# Fitting a nanobody to a Ruminococcus DUF7716 protein

This site poses a problem of mixed chemistry. Leucine, methionine and valine side chains on its helices offer nonpolar surface, but they lie among charged residues and polar loops. A binder has to cover the greasy parts while finding partners for any polar groups it buries.

The target is a DUF7716 domain-containing protein from Ruminococcus, possibly a single domain of it: MLKDRILTFEELIKELLSVYNDDGEIVDDGWTVYYKDVKKIKKTTECCISDSIIVTDDDEEVYPSFAVQNDMDSYVTDEIIVDVITEYLMEKSKPTVNQLIDAINYYLENDCFIYVEADDNAYKKPQIVIEKEITDKRVLMKIRKAFSLEIPLGEFVEQTRNIPYIIDVKLTLPEAKRIVKNNELKDYVTVKF

The binder is a 118-residue nanobody, which starts as: QVQLQESGGGLVQAGGSLRLSCAASGTSIILYWMGWYRQAPGKERELVAGINLVNITNYADSVKSRFTISRDNAKNTVYLQMNSLKPEDTAVYYCAAVSVDDSDRLYWGQGTQVTVSS

Structure prediction before any mutation:
Amino acid sequence: MLKDRILTFEELIKELLSVYNDDGEIVDDGWTVYYKDVKKIKKTTECCISDSIIVTDDDEEVYPSFAVQNDMDSYVTDEIIVDVITEYLMEKSKPTVNQLIDAINYYLENDCFIYVEADDNAYKKPQIVIEKEITDKRVLMKIRKAFSLEIPLGEFVEQTRNIPYIIDVKLTLPEAKRIVKNNELKDYVTVKF
Amino acid sequence: QVQLQESGGGLVQAGGSLRLSCAASGTSIILYWMGWYRQAPGKERELVAGINLVNITNYADSVKSRFTISRDNAKNTVYLQMNSLKPEDTAVYYCAAVSVDDSDRLYWGQGTQVTVSS
């Protein structure tokens, strides 16, 4: 993401939408969106992308110099804004910029994703899949713990010999992708539709 | 703004296959939902397949497992691979696009005829 320039939220959303890869992910991380404190974010609200907020040992938040210079005292992290947009796109095929901004405002106010009634057509739940046999039991242990699977490890080892293996858990797409990322499981576990 | 041109239609026997293409011009389709609709004589135009900005697809129940929509943003083109065609698939097929700027505005191509003979 190009940092330290003034955008509107409309421009920001369109840039984010244009950098999704073929797997439906934005892989660029380590950035944060900064903006002036407002009751509601609008398409015209000014913002910038800069480095992630730094939290000191005393729990103080340190803003990047560009954000400070432009009086930007509110932020939304890369993980949050990408997760909100991605979850919305999983439920609705034809988003507008305003609908995506409404979803962001909803999350910031309620600390949860906005409810979106799914399209009438064939919405698929994400599948969490092991596509190739994993012979390293340490990796299988990590997967079992990461997804909080109740299956005993020995049984999990046996079942995952049958590829593809579907991990049967009730997770949203952002939750599943976050677990894969946070546990460094990208080479072993695929989240697909 | 966006302009759409379909190609690849024609006459095919039942059980056959066709691949439709929709070439877009005037703007990039990267910020567009893209879809295929069809209209048989005397019937309403119906959604056949759609693909959104992050490549999530949906299909009408009548074409599931037989049809595959795909997009190639670098070529500004959307495809519909139609396999195991049935006489009931006979229709004019239309490419459609919806921008993130206005979800109520569909942009349409001119259509391409698909005829499946028994």

Every structure and binding effect described here is computed, not measured. Numbering runs sequentially along each chain and follows no antibody scheme.

At the outset, the binder's CDR1 loop lies against target Lys14, Leu17, Ser18, Ser93 and Lys94. CDR2 spans target Leu17, Tyr20, Leu89, Met90, Ser93 and Asn121, while CDR3 reaches target Lys14, Lys94 and Val97. Each step makes one or two swaps in the incumbent, the best design up to that point.

## CDR3 and CDR1 along the target's Ser93 to Val97 stretch

V100N, in CDR3, is worth a look because it severely impairs predicted binding. Binder Val100 rests against target Val97, and their backbones share a hydrogen bond. With asparagine, the model finds no dependable complex. Asparagine could still make that backbone bond, so the likely fault is a polar amide where a nonpolar contact used to be.

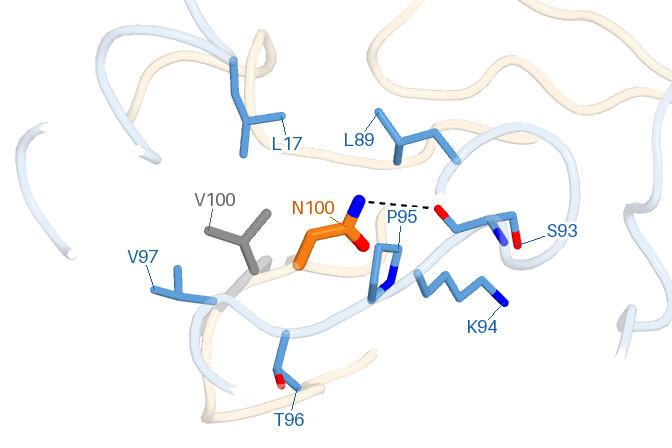
V100N near target Leu17, Pro95 and Val97, with the old side chain in gray, the new one in orange and target residues in blue. The close-ups each come from a single predicted structure, whose polar contacts are dashed; some don't hold up in repeat predictions, and the text doesn't count them.

The binder bearing D101T+S103R, both in CDR3, is predicted to fall far short of the incumbent. Binder Asp101 forms a salt bridge with target Lys14, despite sitting near the like-charged Glu10, while binder Ser103 only grazes target Lys94 and Thr96. The variant has no reliable placement. Losing the salt bridge could hurt, as could putting arginine beside a lysine, and this pair cannot separate the two.

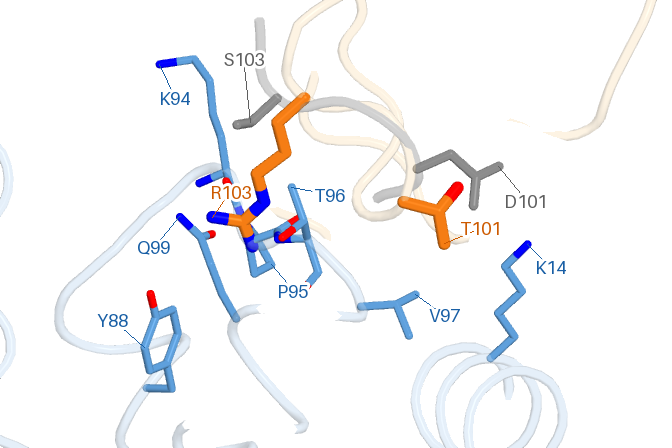
D101T+S103R laid onto the earlier design's pose, near target Lys14, Lys94 and Thr96.

If the binder takes on W33R+T57I, its engagement with the target will likely be badly impaired. Trp33 in CDR1 lies against target Ser93 and Lys94, whereas Thr57 in CDR2 has no lasting contact. The model cannot settle on a bound arrangement. Trading a broad ring for a positive charge next to Lys94 is the more plausible cause, though neither swap is tested alone.

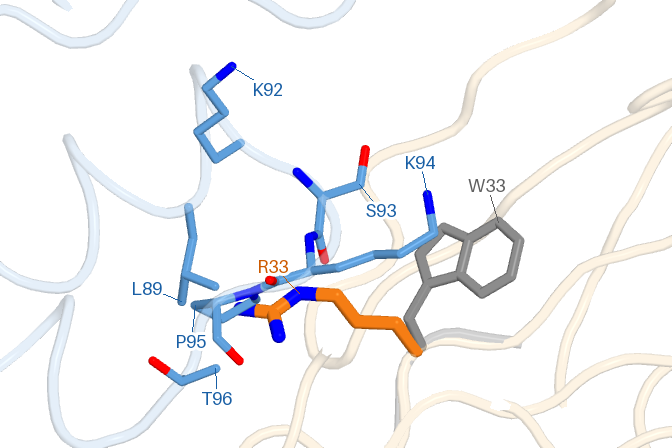
W33R laid onto the earlier design's pose, near target Ser93, Lys94 and Pro95.

## CDR2 from target Tyr20 to Asn121

With N52Y+V54I in place in CDR2, predicted binding falls steeply. Binder Asn52 hydrogen-bonds to the backbone of target Leu89 and touches Ser93, while binder Val54 nestles against target Tyr20 and Leu89. Both swaps add bulk, and tyrosine also removes the bonding amide. No trustworthy complex emerges to show which matters.

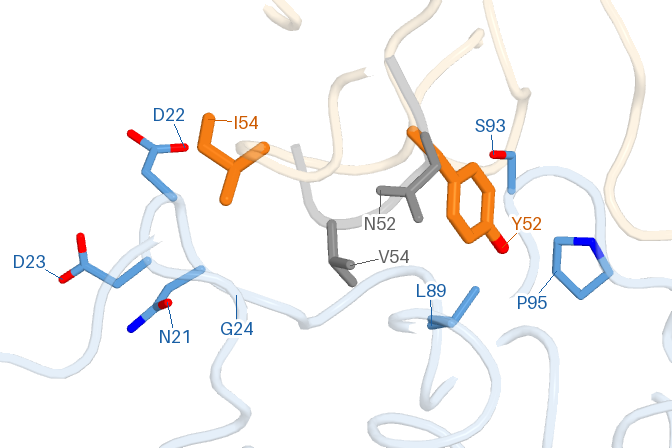
N52Y+V54I laid onto the earlier design's pose, near target Gly24, Leu89 and Ser93.

V54Q deserves attention because it sharply weakens predicted binding on its own. The bound position becomes uncertain once binder Val54 gives way to glutamine. Target Tyr20 and Leu89 offer a largely nonpolar surface, which probably cannot repay an amide for the water it must shed.

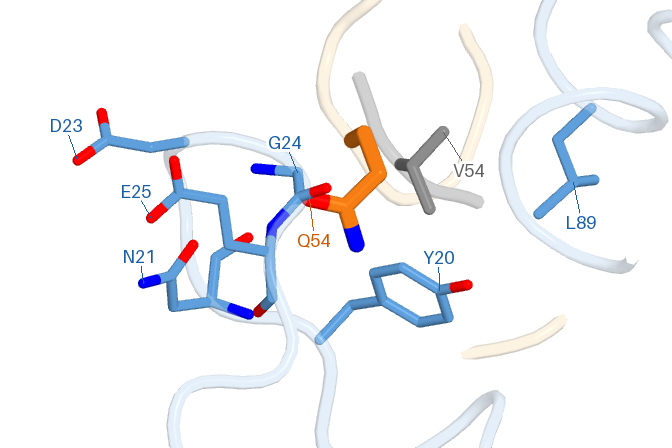
V54Q laid onto the earlier design's pose, near target Tyr20, Gly24 and Leu89.

The binder bearing N55Y+N58E, both in CDR2, outperforms the incumbent in the prediction and replaces it. Binder Asn55 only brushed target Asp22, but Tyr55 lies against both Asn21 and Asp22. Binder Glu58 keeps its predecessor's contact with target Asn121 and adds a hydrogen bond to Ser93. Binder Ser103 also settles against target Lys94. A wider ring and a longer hydrogen-bond acceptor both plausibly help, so the credit belongs to the pair.

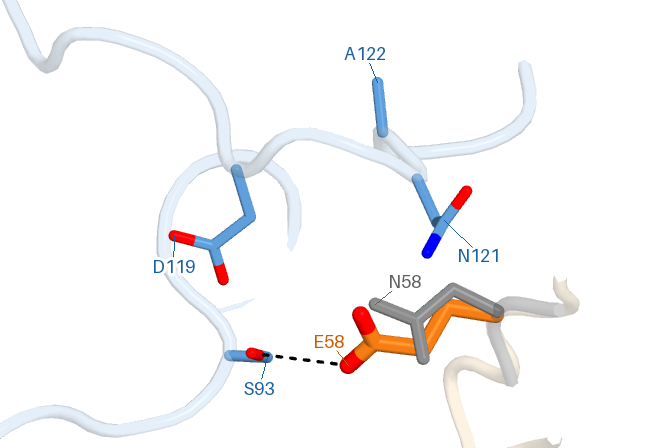
N58E near target Ser93, Asn121 and Ala122.

## CDR3 beside target Thr96 and Val97

If the binder takes on V100P, its engagement will likely be greatly impaired. The model no longer places it with any assurance. Proline is nonpolar, but it lacks a backbone NH and restricts the loop's shape, either of which could disrupt the backbone pairing with target Val97. Together with V100N, this suggests that both side chain and backbone matter here.

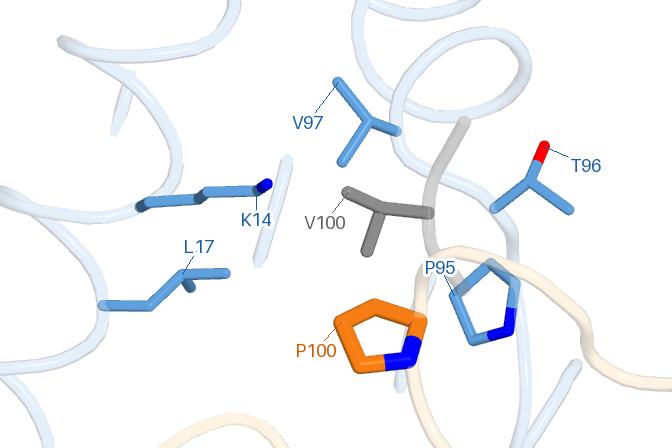
V100P near target Pro95, Thr96 and Val97.

With S103Q in place, predicted binding stays about level, and the incumbent keeps its serine. Binder Ser103 touches target Lys94, whereas Gln103 touches Thr96 instead. One peripheral contact seems to substitute for another, suggesting room for a longer neutral, polar side chain.

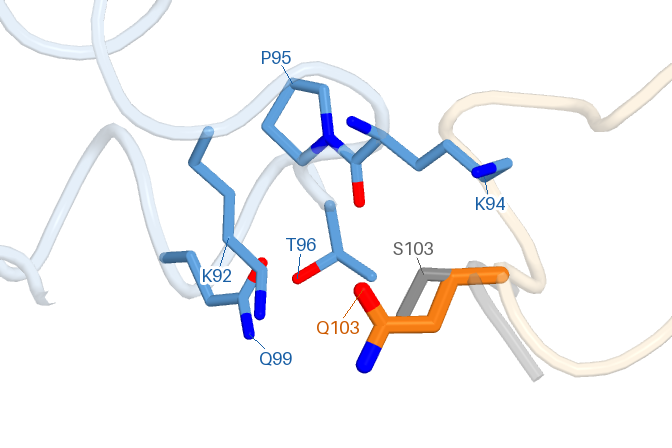
S103Q near target Lys94 and Thr96.

## CDR1 and CDR2 across the helices and the Asn21 loop

I30V+N52Y is worth a look because it greatly impairs predicted binding. In CDR1, shortening Ile30 gives up steady contact with target Ser18. Binder Tyr52 touches target Leu89, Ser93 and Pro95 but loses the backbone hydrogen bond. Its neighbors rearrange: binder Val54 leaves target Tyr20 and Leu89, binder Leu53 and Tyr55 meet Tyr20, and Tyr55 trades target Asn21 for Gly24. The new contacts apparently fail to replace the old fit, although the blame cannot be divided.

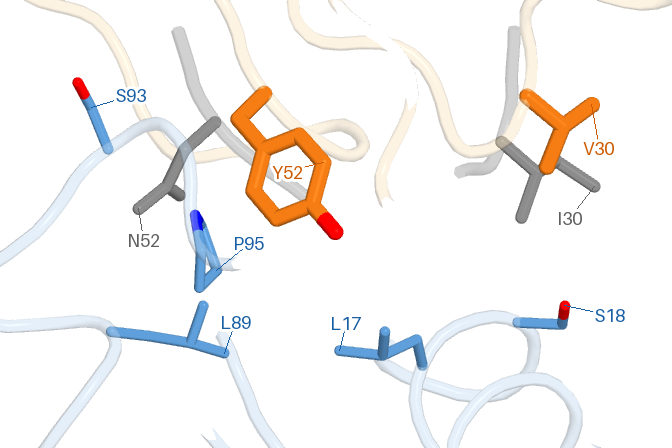
I30V+N52Y near target Ser18, Leu89, Ser93 and Pro95.

The binder bearing L53G, in CDR2, is predicted to do far worse than the incumbent. Binder Leu53 covers target Leu17, and with glycine the modelled complex becomes unreliable. Removing the side chain probably uncovers nonpolar surface and may also loosen the loop.

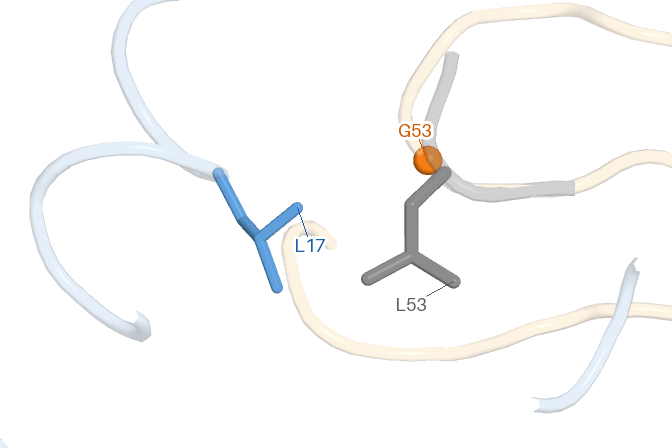
L53G beside target Leu17.

If the binder takes on Y55I+S103M, its engagement will likely suffer heavily. Binder Tyr55 had lain on target Asn21 and Asp22, and binder Ser103 on target Lys94, but the variant yields no convincing arrangement. Both swaps bring nonpolar side chains to polar surroundings, and either could be responsible.

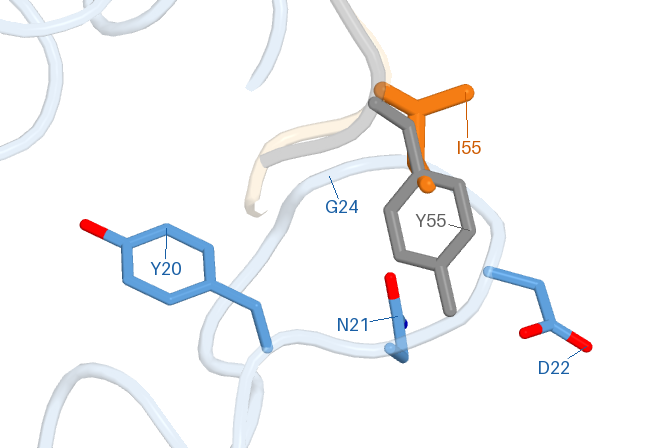
Y55I near target Tyr20, Asn21 and Asp22.

With N52D in place, predicted binding drops sharply. Aspartate has nearly the shape of asparagine, yet the model cannot position this variant reliably. Binder Asn52 probably donates its hydrogen bond to the backbone carbonyl of target Leu89. Aspartate cannot donate, and would point a negative charge at that oxygen.

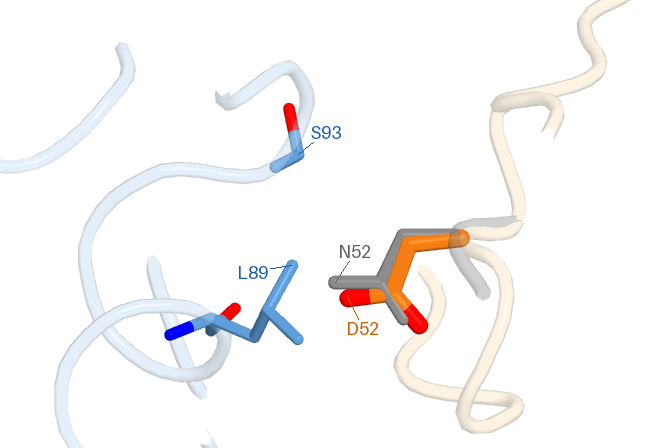
N52D laid onto the earlier design's pose, near target Leu89 and Ser93.

V54I merits a look because it improves predicted binding, and it joins the incumbent. Binder Ile54 keeps valine's contacts with target Tyr20 and Leu89 and extends to Thr86. One extra carbon seems to fill spare room while preserving the branched shape. This points to N52Y as the problem in the earlier N52Y+V54I pair, though positions 55 and 58 have changed since then.

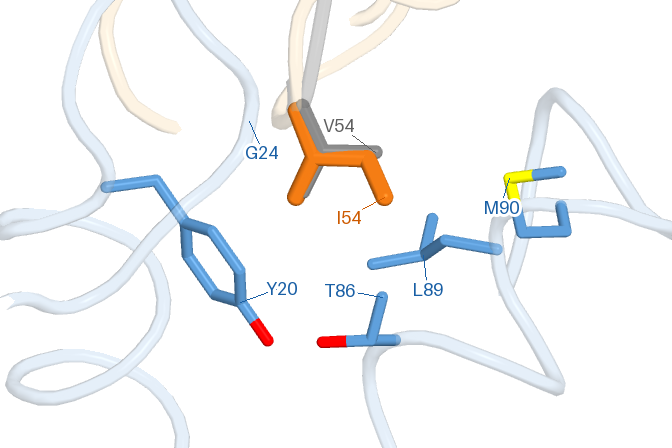
V54I near target Tyr20, Thr86 and Leu89.

The binder bearing I30V+Y55D underperforms the incumbent by a wide predicted margin. This time binder Val30 still touches target Ser18. Binder Asp55, however, replaces the ring's contacts with a negative charge close to target Asp22, and the binder shifts on the target. Repulsion is the natural inference, but I30V may contribute.

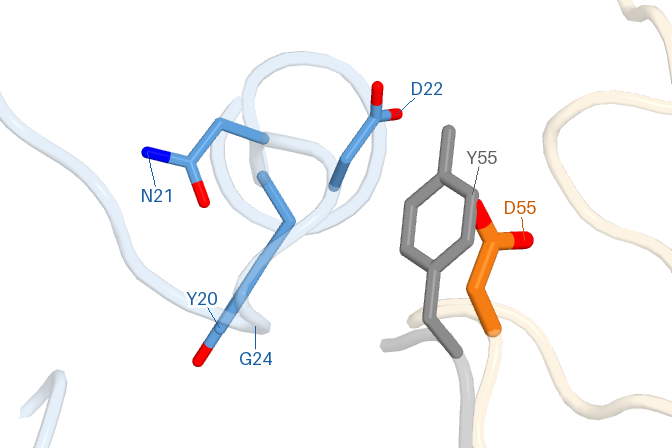
Y55D near target Asn21 and Asp22.

If the binder takes on I54M+S103V, its engagement will likely be much weaker. Binder Met54 retains target Tyr20, Thr86 and Leu89 and also reaches Gly24, Met90 and Phe193. Binder Val103 keeps target Lys94 and adds Thr96. These contacts do not explain the loss, a reminder that touching more residues need not mean fitting better.

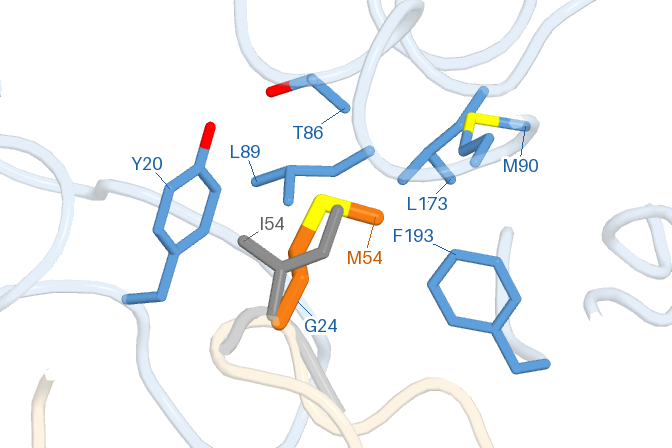
I54M near target Tyr20, Thr86, Leu89, Met90 and Phe193.

With I54F+D101W in place, predicted binding falls a long way. No well-defined complex remains. A rigid ring may be too large for the space binder Ile54 fills among target Tyr20, Thr86 and Leu89. Tryptophan also removes the salt bridge to target Lys14, so there are two plausible causes.

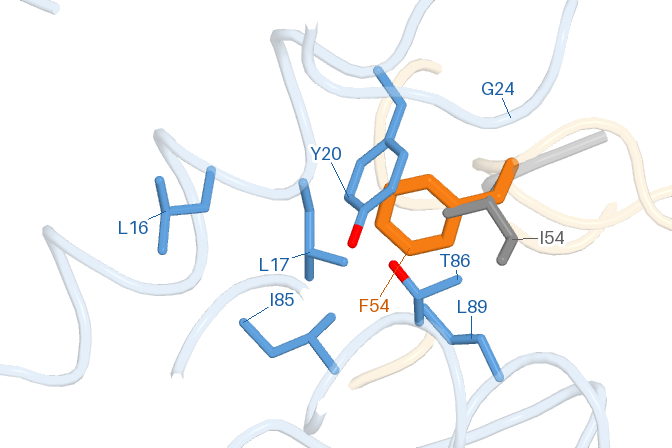
I54F laid onto the earlier design's pose, near target Tyr20, Thr86 and Leu89.

## The rim around target Ser93 and Lys94

T57Q+L106Y is worth a look because it improves predicted binding, and both swaps are carried forward. Binder position 57 stays marginal, exchanging a glancing contact with target Lys124 for one with Ala122. In CDR3, Leu106 had no consistent contact, whereas Tyr106 lies against target Lys94. Aromatic rings suit lysine's long chain and positive tip, so tyrosine is the likelier contributor, though it is not tested alone.

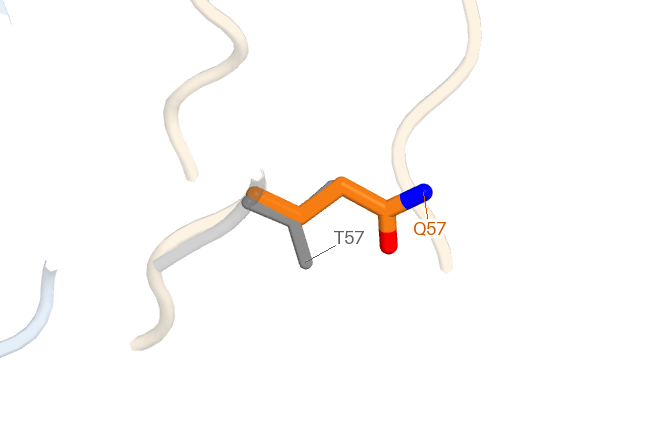
T57Q, with no target residue close enough to be drawn.

The binder bearing N52V+Y106W is predicted to trail the incumbent badly. Binder Val52 still touches target Ser93 but cannot hydrogen-bond to Leu89, while binder Trp106 stays on target Lys94. The binder shifts, with Ile54 losing target Thr86, Ser103 losing Lys94, Tyr55 trading Asn21 for Gly24, and Ile56 picking up Leu89. The missing hydrogen bond would fit the other results at position 52, but the larger ring may share the blame.

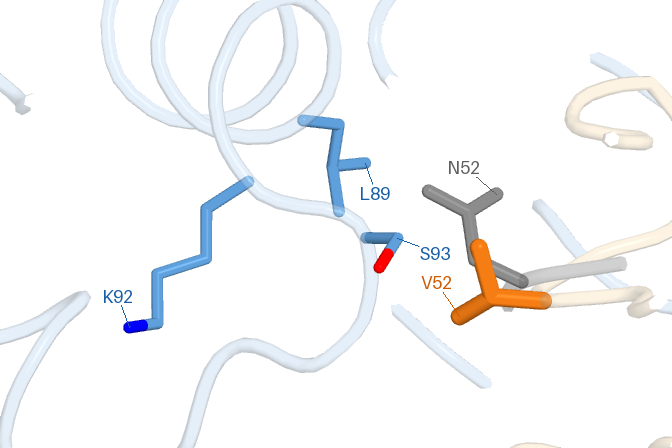
N52V near target Leu89 and Ser93.

## What this target wants from a binder

The best design carries V54I+N55Y+T57Q+N58E+L106Y and is predicted to bind far better than the start, with a confidently modelled interface.

Its sequence is: QVQLQESGGGLVQAGGSLRLSCAASGTSIILYWMGWYRQAPGKERELVAGINLIYIQEYADSVKSRFTISRDNAKNTVYLQMNSLKPEDTAVYYCAAVSVDDSDRYYWGQGTQVTVSS

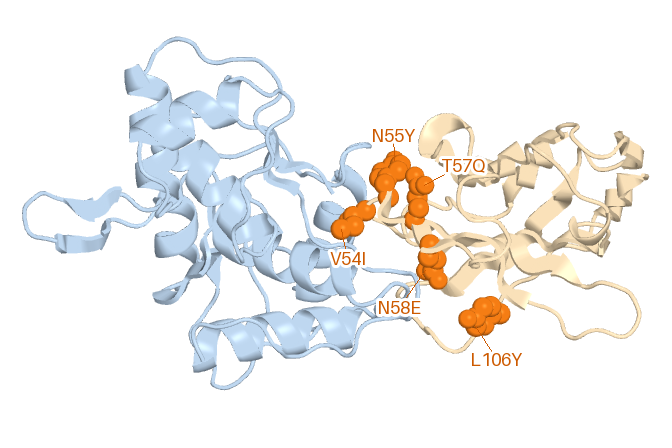
The whole final complex, with the target in pale blue, the binder in pale orange and the side chains that differ from the start as orange spheres.

The predictions favor a closely fitted nonpolar center. Binder Leu53 covers target Leu17, Ile54 fits among target Tyr20, Thr86 and Leu89, and Val100 meets target Val97 through both side chain and backbone. Binder Leu31, Ile56 and Val98 add contacts but are never varied.

Among polar groups, the predictions favor a neutral amide at binder position 52 for the Leu89 backbone. Binder Glu58 at target Ser93 and Asp101 at target Lys14 also look worth keeping. Toward the rim, the favored design has aromatic rings: Tyr55 on target Asn21 and Asp22, and Trp33 and Tyr106 on target Lys94. Evidence for these rings, both acids and Ile30 comes only from paired swaps. Position 103 accepts serine or glutamine.

The clearest things to avoid, by these predictions, are aspartate at binder position 52, glycine at 53, glutamine at 54, and asparagine or proline at 100. Paired swaps also caution against going larger than isoleucine at 54, or placing like charges beside target Asp22 or Lys94.